# An antibody Fv against a ThiN domain protein

The target is a thiamine-phosphate synthase ThiN domain-containing protein from Nitrososphaerota incertae sedis, and the sequence used may cover just one domain. The site spans helices, strands and loops, mixing charged side chains with hydrophobic ones. Every structure and binding outcome here comes from a prediction model, not from measurement.

Target: MMGLRHLRRPGLGRRGMSRSEAPWFGASRHVANAVLTAMKFDPRIRSAMNLRYDKRLIEAAEKLGWTVSFYDRREEPEEIKRLEGRTVPWGIEVAVRRVGGRVPDLVYHLGDWGKEPMTLVFGRDSMDVVDKVRRLVAEASR

Starting Fv: VH: EVQLQQSGPELVKPGASVKVSCKASGYTFTDDDIYWVKQNHGESLEWIAYIMPRADRSFYNQKFQGKATVTLDKSSSTAFMHLNSLTSEDSAVYYCARKSGGHFFWGQGTLVTVSA VL: QAVVTQESALTTSPGETVTLTCRSSTGSGAALVFANWVQEKPDHLFSGLIGVYSSRLPGVPARFSGSLTGDKAVLTITGAQTEDEAIYFCALTYGNDLVFGGGTKLTVL

Folding the sequences together gives this model.
């Protein structure tokens, strides 16, 4: 495992090199926590990418036959809210439970006061995730 | 304080359509989901559909696809459920319910009677 | 699709503790965290009691509590009162679907 950290940018030509084996840090801490949680349910899932929420992306995922799930931050128990860094693990577990215990291709949430909506696409590695996002965006652009 | 006020009873003929309204007050209407539920002869409950305004999506029980259509009017804070091609099996009490924070808050119900 | 099973009827007495159960036909415990308990009183009066993660709705008496045990969601009324005579429904969430149980008629004698 390399100690290098990179901000991920699609199309920068550095995809998959150090990111498929390491969690994101800094701005991607939530993505790293989501992947670590997903791995508890399916250890083959090792990467994710966040996107802005867009109804068209959700509908595209369904047309592609993807498993789509979500969580609602307003349903988070108070004892979890008070614990630092526990919202994303809780939310991913909820999303997994909602679809019967498997890791979805796509998990979204619609935000809460002061928190923007978010969409996560999961995959086996960073290259798989990039390919899935490209297919998703292409389907949504139709 | 928070209220879901449904439209009054309907007596309709077979083959007709009906539109049930559910007027919300006491909260920001577009924050929470509105569910529609059928109660058969005062006994069992069946979920019909719900609208998720924040996602701009609606979801239907497969049994009611083609039978029910759910919509919102944000300017009046009112949800609607339209039932078409009514038969005697559609005679029931219909409820709207607000889902907030994982909890349900129910309207008073609307009796629909389909009779020749 | 999924079937949600509840006792059809239960009888209790004032002051007793009674438990109502709610099971999924899928056998999956995953859906139980989404269990919602709803009370129906005479004249079609529906009131929510328990929401997701067994949370009690504001204003619901403390004698009502929800829990998850093995493959069941459980509603417990600790010290039942005569006004608790009602029909109790549970509903479980599966993906985007909401599925109601058949309801339990509770008689308090």
């Amino acid at each position: 495992m390399m100690g290098l950290r990179h901000l991920r940018r699609p199309g920068l030509g550095r995809r998959g090199m150090s990111r498929s084996e390491a969690p994101w840090f800094g701005a991607s801490r939530h993505v790293a926590n989501a992947v670590l949680t997903a791995m508890k349910f399916d250890p083959r899932i090792r990467s994710a990418m966040n996107l802005r929420y867009d109804k068209r992306l959700i509908e595209a995922a369904e047309k592609l036959g993807w498993t789509v799930s979500f969580y609602d931050r307003r349903e988070e128990p108070e004892e979890i809210k008070r614990l630092e860094g526990r919202t994303v693990p809780w939310g991913i577990e909820v999303a997994v439970r909602r679809v019967g215990g498997r890791v979805p291709d796509l998990v979204y949430h619609l935000g809460d006061w002061g928190k923007e909506p978010m969409t996560l696409v999961f995959g086996r590695d960073s290259m798989d995730v990039v390919d899935k996002v490209r297919r998703l965006v292409a389907e949504a652009s139709r | 304080e928070v209220q879901l006020q449904q439209s009054g009873p309907e007596l309709v003929k077979p083959g007709a359509s009906v539109k049930v309204s559910c007027k919300a007050s006491g909260y920001t209407f577009t924050d929470d989901d509105i569910y529609w539920v059928k109660q058969n002869h005062g006994e069992s409950l069946e979920w019909i559909a719900y609208i998720m305004p924040r996602a701009d999506r609606s979801f239907y029980n497969q049994k009611f696809q083609g039978k029910a259509t759910v919509t919102l009017d944000k300017s009046s804070s009112t949800a609607f459920m339209h039932l078409n091609s009514l038969t005697s099996e559609d005679s029931a009490v219909y409820y709207c319910a607000r889902k907030s924070g994982g909890h349900f808050f129910w309207g008073q119900g609307t009796l629909v009677t389909v009779s020749a | 699709q999924a079937v949600v099973t509840q006792e059809s009827a239960l009888t209790t007495s004032p002051g007793e503790t009674v438990t109502l159960t709610c099971r999924s036909s899928t056998g999956s415990g995953a859906a139980l965290v989404f269990a919602n308990w709803v009370q129906e009183k005479p004249d079609h009066l529906f009131s929510g009691l328990i929401g997701v993660y067994s949370s009690r709705l504001p204003g619901v008496p403390a004698r009502f509590s929800g829990s998850l045990t093995g493959d069941k969601a459980v509603l417990t009324i600790t010290g039942a009162q005569t006004e608790d005579e009602a029909i109790y429904f549970c509903a479980l969430t599966y993906g985007n679907d909401l599925v109601f149980g058949g309801g339990t008629k509770l008689t308090v004698l």

Numbering is sequential along each chain and follows no antibody scheme. Each candidate is built on, and compared with, the incumbent, the best design so far.

## The target's exposed arginines

What happens with VL A30D + V33D + G95Y? Computed binding goes down. Ala30 and Val33 rest against target Arg97, and both replacement aspartates form salt bridges with it. Tyr95 keeps the glycine's backbone hydrogen bond to target Arg98 while adding packing on Arg98, Val99 and Gly100.

However, VL Phe34 loses touch with target Arg98, and VL Tyr53 with target Val94. Those losses may outweigh the new charge pairs, though no single edit can be blamed.

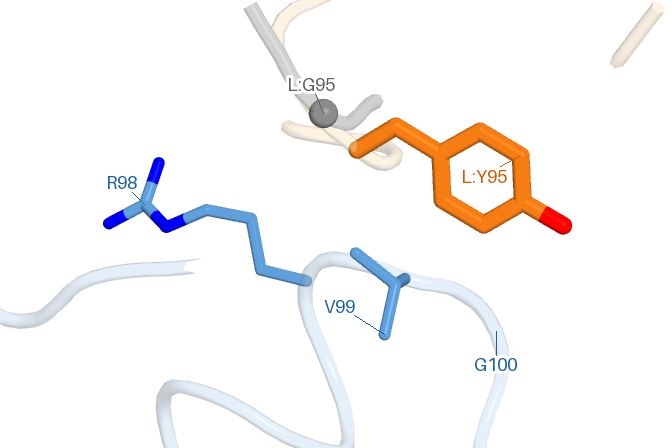
VL G95Y near target Arg98, Val99 and Gly100, with the old side chain gray, the new one orange and target residues blue. Each close-up shows one of several predicted models, with close polar atoms joined by dashes; a bond that most other predictions lack is treated as absent in the text.

How does VH R54Q fare in CDR-H2? It comes out ahead in the prediction and becomes the incumbent. Arg54 packs against target Leu110 and hydrogen-bonds to the backbone there and at Gly111, but it also holds a positive charge beside target Arg74.

Neutral glutamine keeps the Gly111 bond and adds packing and a hydrogen bond with target Trp113. VH Asp33 now forms a salt bridge with Arg74, although it also sits near the negative target Asp72. Relief of the repulsion between arginines plausibly contributes to the gain.

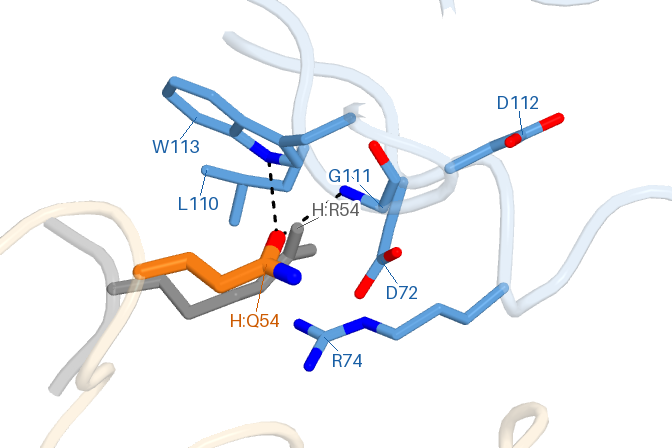
VH R54Q with target Arg74, Leu110, Gly111 and Trp113.

## Around target Asp72 and Glu75

What does VH D33N do? The calculation sees little difference, so Asp33 stays. Asparagine replaces the repulsion from target Asp72 with a hydrogen bond, but gives up the Arg74 salt bridge. Between opposite charges these effects may cancel, and new contacts elsewhere, such as VH Phe59 on target Phe70, do not tip the balance.

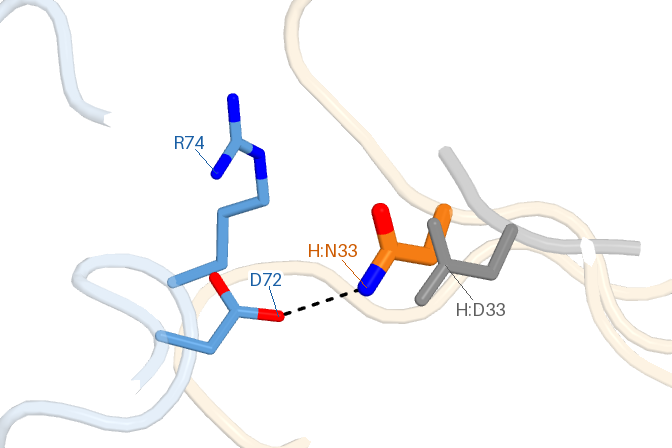
VH D33N beside target Asp72 and Arg74.

And VL F34E, in CDR-L1? Predicted binding holds about level, and the incumbent stands. Phenylalanine lies against target Val94, whereas glutamate loses that contact and brings a negative charge near target Glu75. Both changes look unfavorable, so the contacts do not explain the tolerance.

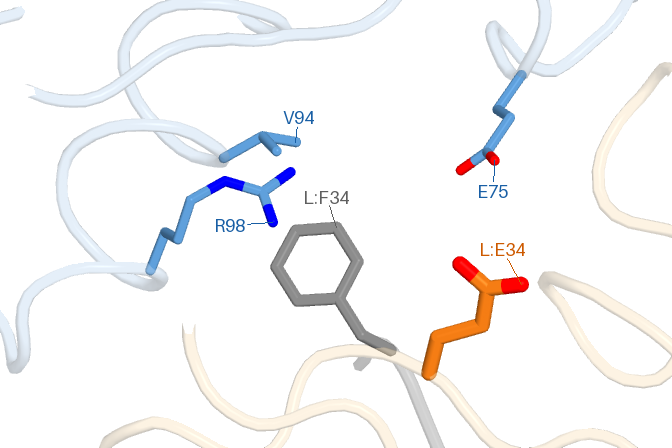
VL F34E with target Glu75, Val94 and Arg98.

What about VH G102I with VL L57A + T93E? This candidate is expected to be a much weaker binder and is dropped. In the incumbent, VH Gly102 only grazes target Glu75, VL Thr93 brushes target Arg98, and VL Leu57 has no consistent contact. The model cannot place the edited Fv with confidence, so there are no reliable new contacts to interpret and no way to single out an edit.

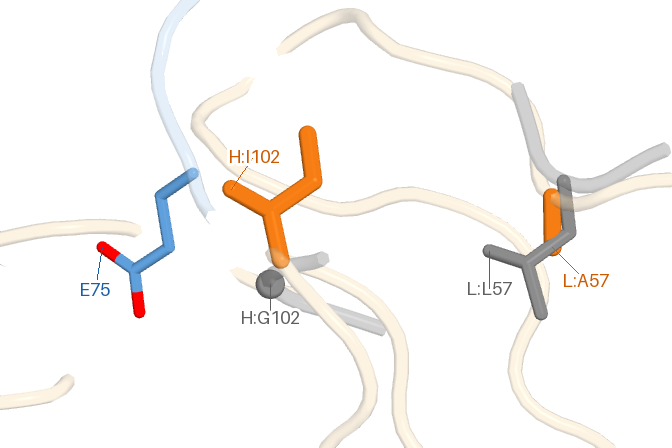
VH G102I and VL L57A, overlaid on the earlier design's pose, with target Glu75.

## The Leu110 patch and the Trp90 helix

Where does VH A55V + G101K with VL F34Q land? It is favored by the calculation, and all three edits carry forward. Val55 retains alanine's backbone hydrogen bond to target Tyr53, and its branched side chain packs against target Tyr53, Tyr108, Leu110 and Pro117. VH Arg57 also settles against Tyr108.

Lys101, like the glycine before it, scarcely reaches target Arg74 and Glu75. VL Gln34 trades packing on target Val94 for a hydrogen bond to Glu75. Filling the hydrophobic patch with valine is an appealing explanation, but this candidate cannot separate the edits.

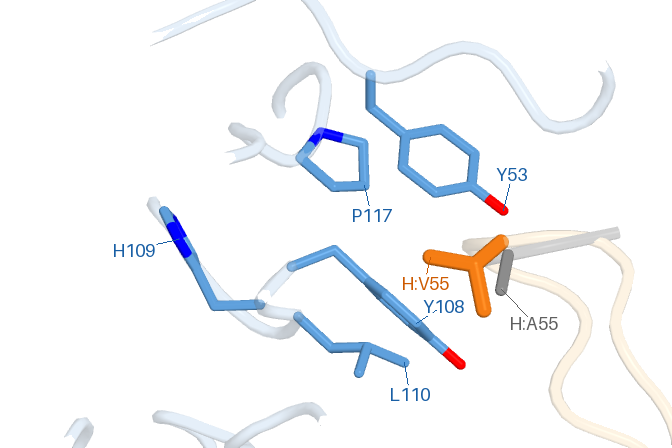
VH A55V among target Tyr53, Tyr108, Leu110 and Pro117.

How does VH D33N behave in this new background? Again computed binding hardly moves, and aspartate remains. This time asparagine hydrogen-bonds to target Arg74, replacing the salt bridge while removing the repulsion from Asp72. VH Thr30 also gains a backbone hydrogen bond to Arg74. The position appears comfortable with either an acid or its amide.

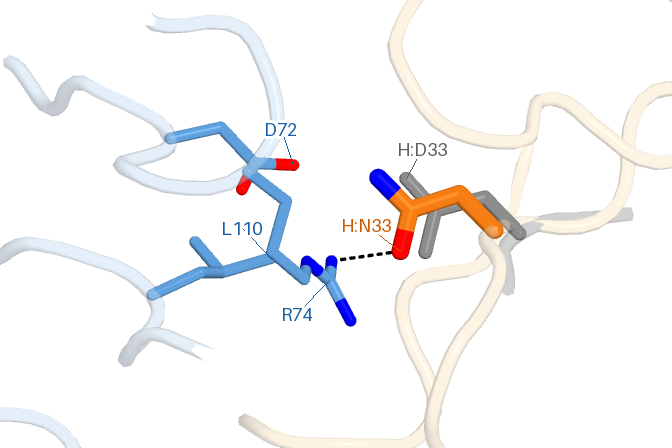
VH D33N with target Asp72, Arg74 and Leu110.

What follows from VL Y53L in CDR-L2? The edit is expected to hurt and is not kept. The binder's tyrosine leans on target Pro77 and hydrogen-bonds to target Trp90. Leucine preserves the proline contact, but its side chain cannot form hydrogen bonds, which suggests that hydrophobic contact alone is insufficient here.

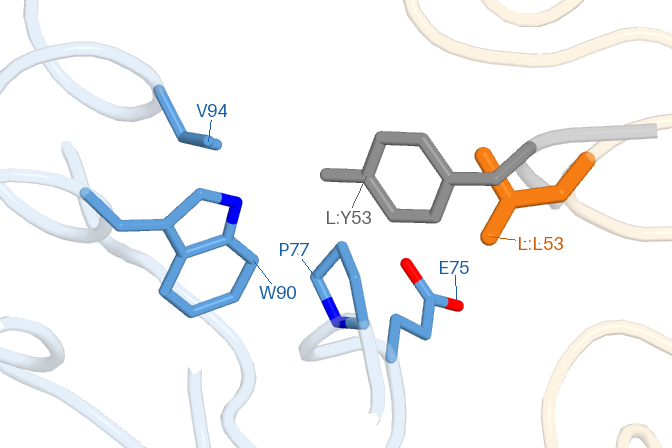
VL Y53L near target Pro77, Trp90 and Val94.

How does VH Q54I compare? It comes out behind in the prediction, leaving glutamine in place. Both residues pack on target Leu110, but isoleucine loses the hydrogen bond to the Gly111 backbone. Since arginine also makes that bond and is disfavored too, this position seems to suit a side chain that is polar yet uncharged.

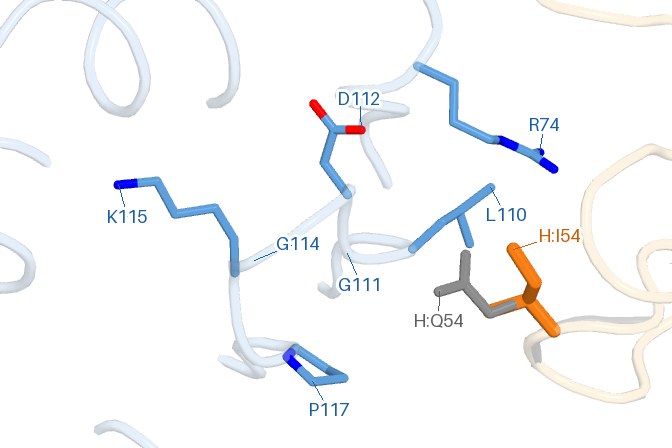
VH Q54I with target Arg74, Leu110 and Gly111.

What if VL Q34F restores the starting residue? The calculation rates it about even, so Gln34 stays. Phenylalanine gives up the hydrogen bond to target Glu75 and packs on Val94 and Arg98. Meanwhile, VH Arg57 loses its packing on target Tyr108, and VL Gly95 its bond to Arg98. The tie suggests that the earlier combined gain owes more to the VH edits than to Gln34.

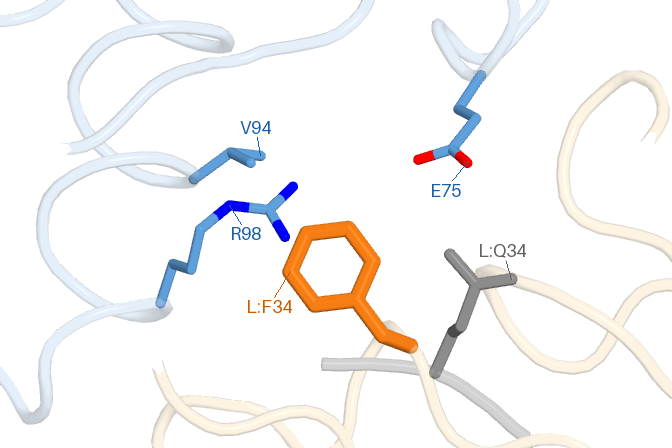
VL Q34F with target Glu75, Val94 and Arg98.

## CDR-H3 and the surrounding loops

What does VH G102R bring? Computed binding goes up, making this the new incumbent. Where glycine hardly meets target Glu75, arginine lies against it and hydrogen-bonds to the backbone of Glu75 and Glu76. Neighboring VH Lys101 now packs on target Arg74.

Arginine's reach and hydrogen-bond donors probably explain the gain. Its positive charge also suits this acidic stretch, although the modelled bonds go to the backbone rather than the carboxylates.

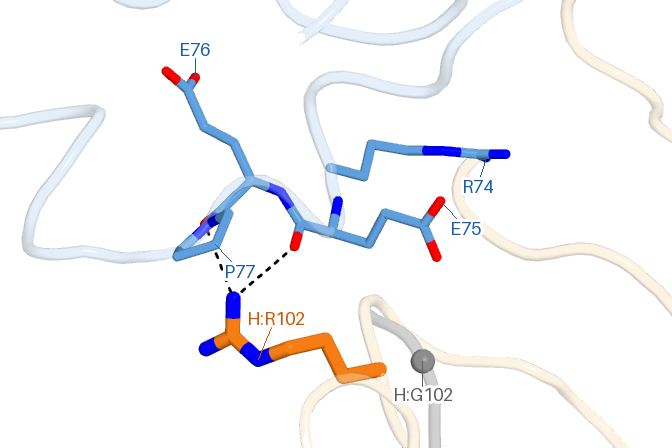
VH G102R beside target Arg74, Glu75, Glu76 and Pro77.

Does VH M52Q change anything? Predicted binding is essentially unchanged, and methionine is retained. Glutamine covers target Phe70 and Leu110 as methionine does, and adds a hydrogen bond to target Tyr108. That bond may only repay the cost of taking a polar amide out of water.

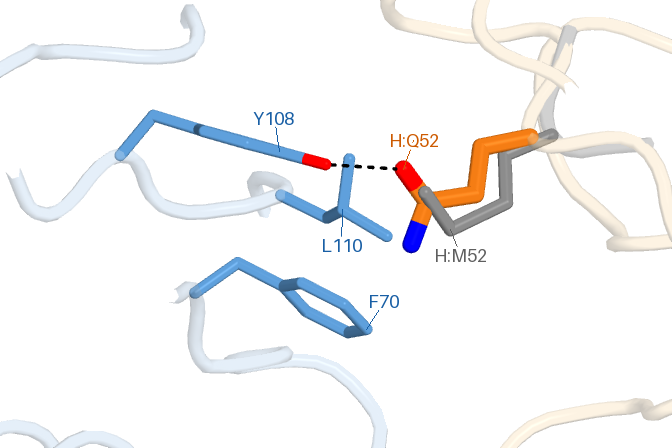
VH M52Q with target Phe70, Tyr108 and Leu110.

What is the effect of VL Y53A? It is disfavored by the calculation, so tyrosine stays. Alanine keeps neither the Pro77 packing nor the Trp90 hydrogen bond, and makes no lasting target contact. VH Arg102 also loses its bond to the target Glu75 backbone, although VL Gly95 gains a backbone bond with Arg98. Together with the leucine result, this points to tyrosine as an anchor.

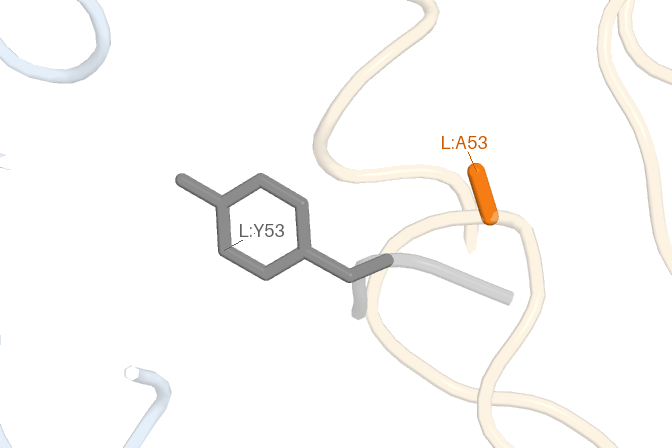
VL Y53A, with the old binder overlaid on the new pose and no target residue near enough to draw.

And VL A31D? It is expected neither to help nor to hurt, and is not adopted. Alanine skims target Arg97 and Gly100, while aspartate does the same and also brushes Arg98. No salt bridge forms, so merely placing an acid near these arginines seems to achieve little.

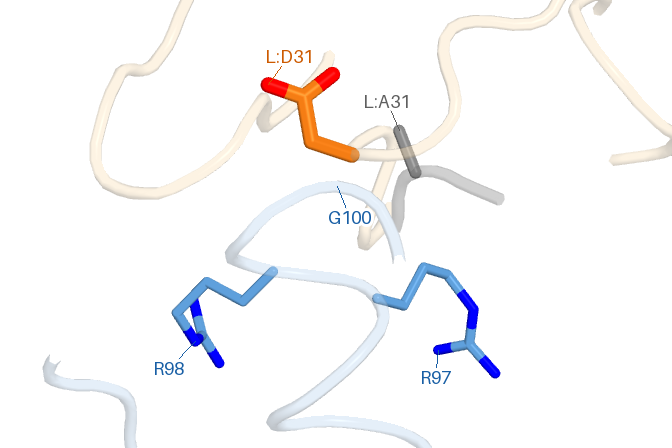
VL A31D near target Arg97, Arg98 and Gly100.

What comes of VH M52Y with VL L32W + Y53M? The candidate falls far behind in the prediction, and the incumbent holds. VH Tyr52 packs on target Phe70 and Leu110 like methionine, and VL position 32 makes no regular contact as either leucine or tryptophan. VL Met53 loses the tyrosine's hold on target Pro77 and Trp90.

Elsewhere, VH Gln54 and Val55 lose their packing on target Trp113, and VH Arg102 its bond to the Glu75 backbone. Removing VL Tyr53 probably contributes, given the single edits there, but the other changes may add to the drop.

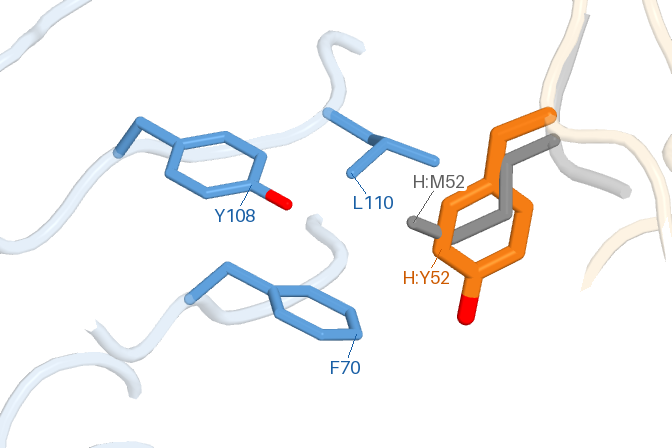
VH M52Y with target Phe70, Tyr108 and Leu110.

## What this target wants

The best design carries VH R54Q + A55V + G101K + G102R and VL F34Q. It is expected to be a much stronger binder than the starting Fv, and its interface is modelled with confidence.

Final Fv: VH: EVQLQQSGPELVKPGASVKVSCKASGYTFTDDDIYWVKQNHGESLEWIAYIMPQVDRSFYNQKFQGKATVTLDKSSSTAFMHLNSLTSEDSAVYYCARKSKRHFFWGQGTLVTVSA VL: QAVVTQESALTTSPGETVTLTCRSSTGSGAALVQANWVQEKPDHLFSGLIGVYSSRLPGVPARFSGSLTGDKAVLTITGAQTEDEAIYFCALTYGNDLVFGGGTKLTVL

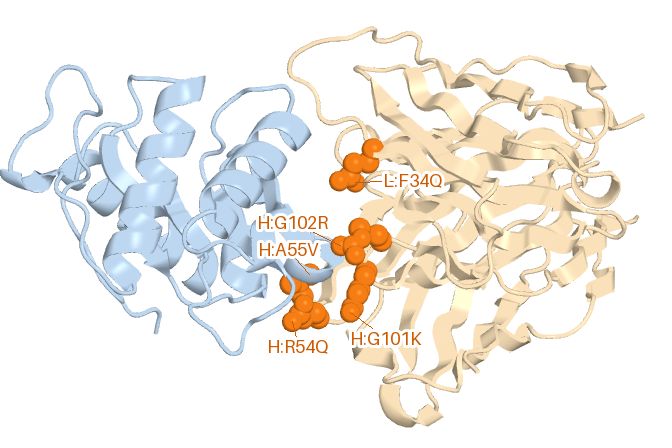
The whole final complex, with the target pale blue, the binder pale orange and side chains that differ from the start as orange spheres.

The predictions favor a neutral hydrogen-bonding side chain at VH 54 for the target Gly111 backbone, arginine at VH 102 for the Glu75 and Glu76 backbone, and tyrosine at VL 53 for Pro77 and Trp90. Valine at VH 55 fits the hydrophobic patch around target Leu110, though its benefit is never separated from that of VH Lys101.

Salt bridges support these contacts, pairing VH Asp56, Arg57 and Lys99 with target Lys55, Glu62 and Glu75, respectively. None of these three binder positions is varied. There is latitude at VH 33 (Asp or Asn), VH 52 (Met or Gln), VL 31 (Ala or Asp) and VL 34 (Phe, Gln or Glu).

The calculations argue against arginine or isoleucine at VH 54, and against swapping VL Tyr53 for an aliphatic residue. They also give no support for adding CDR-L1 acids near target Arg97, even where salt bridges form.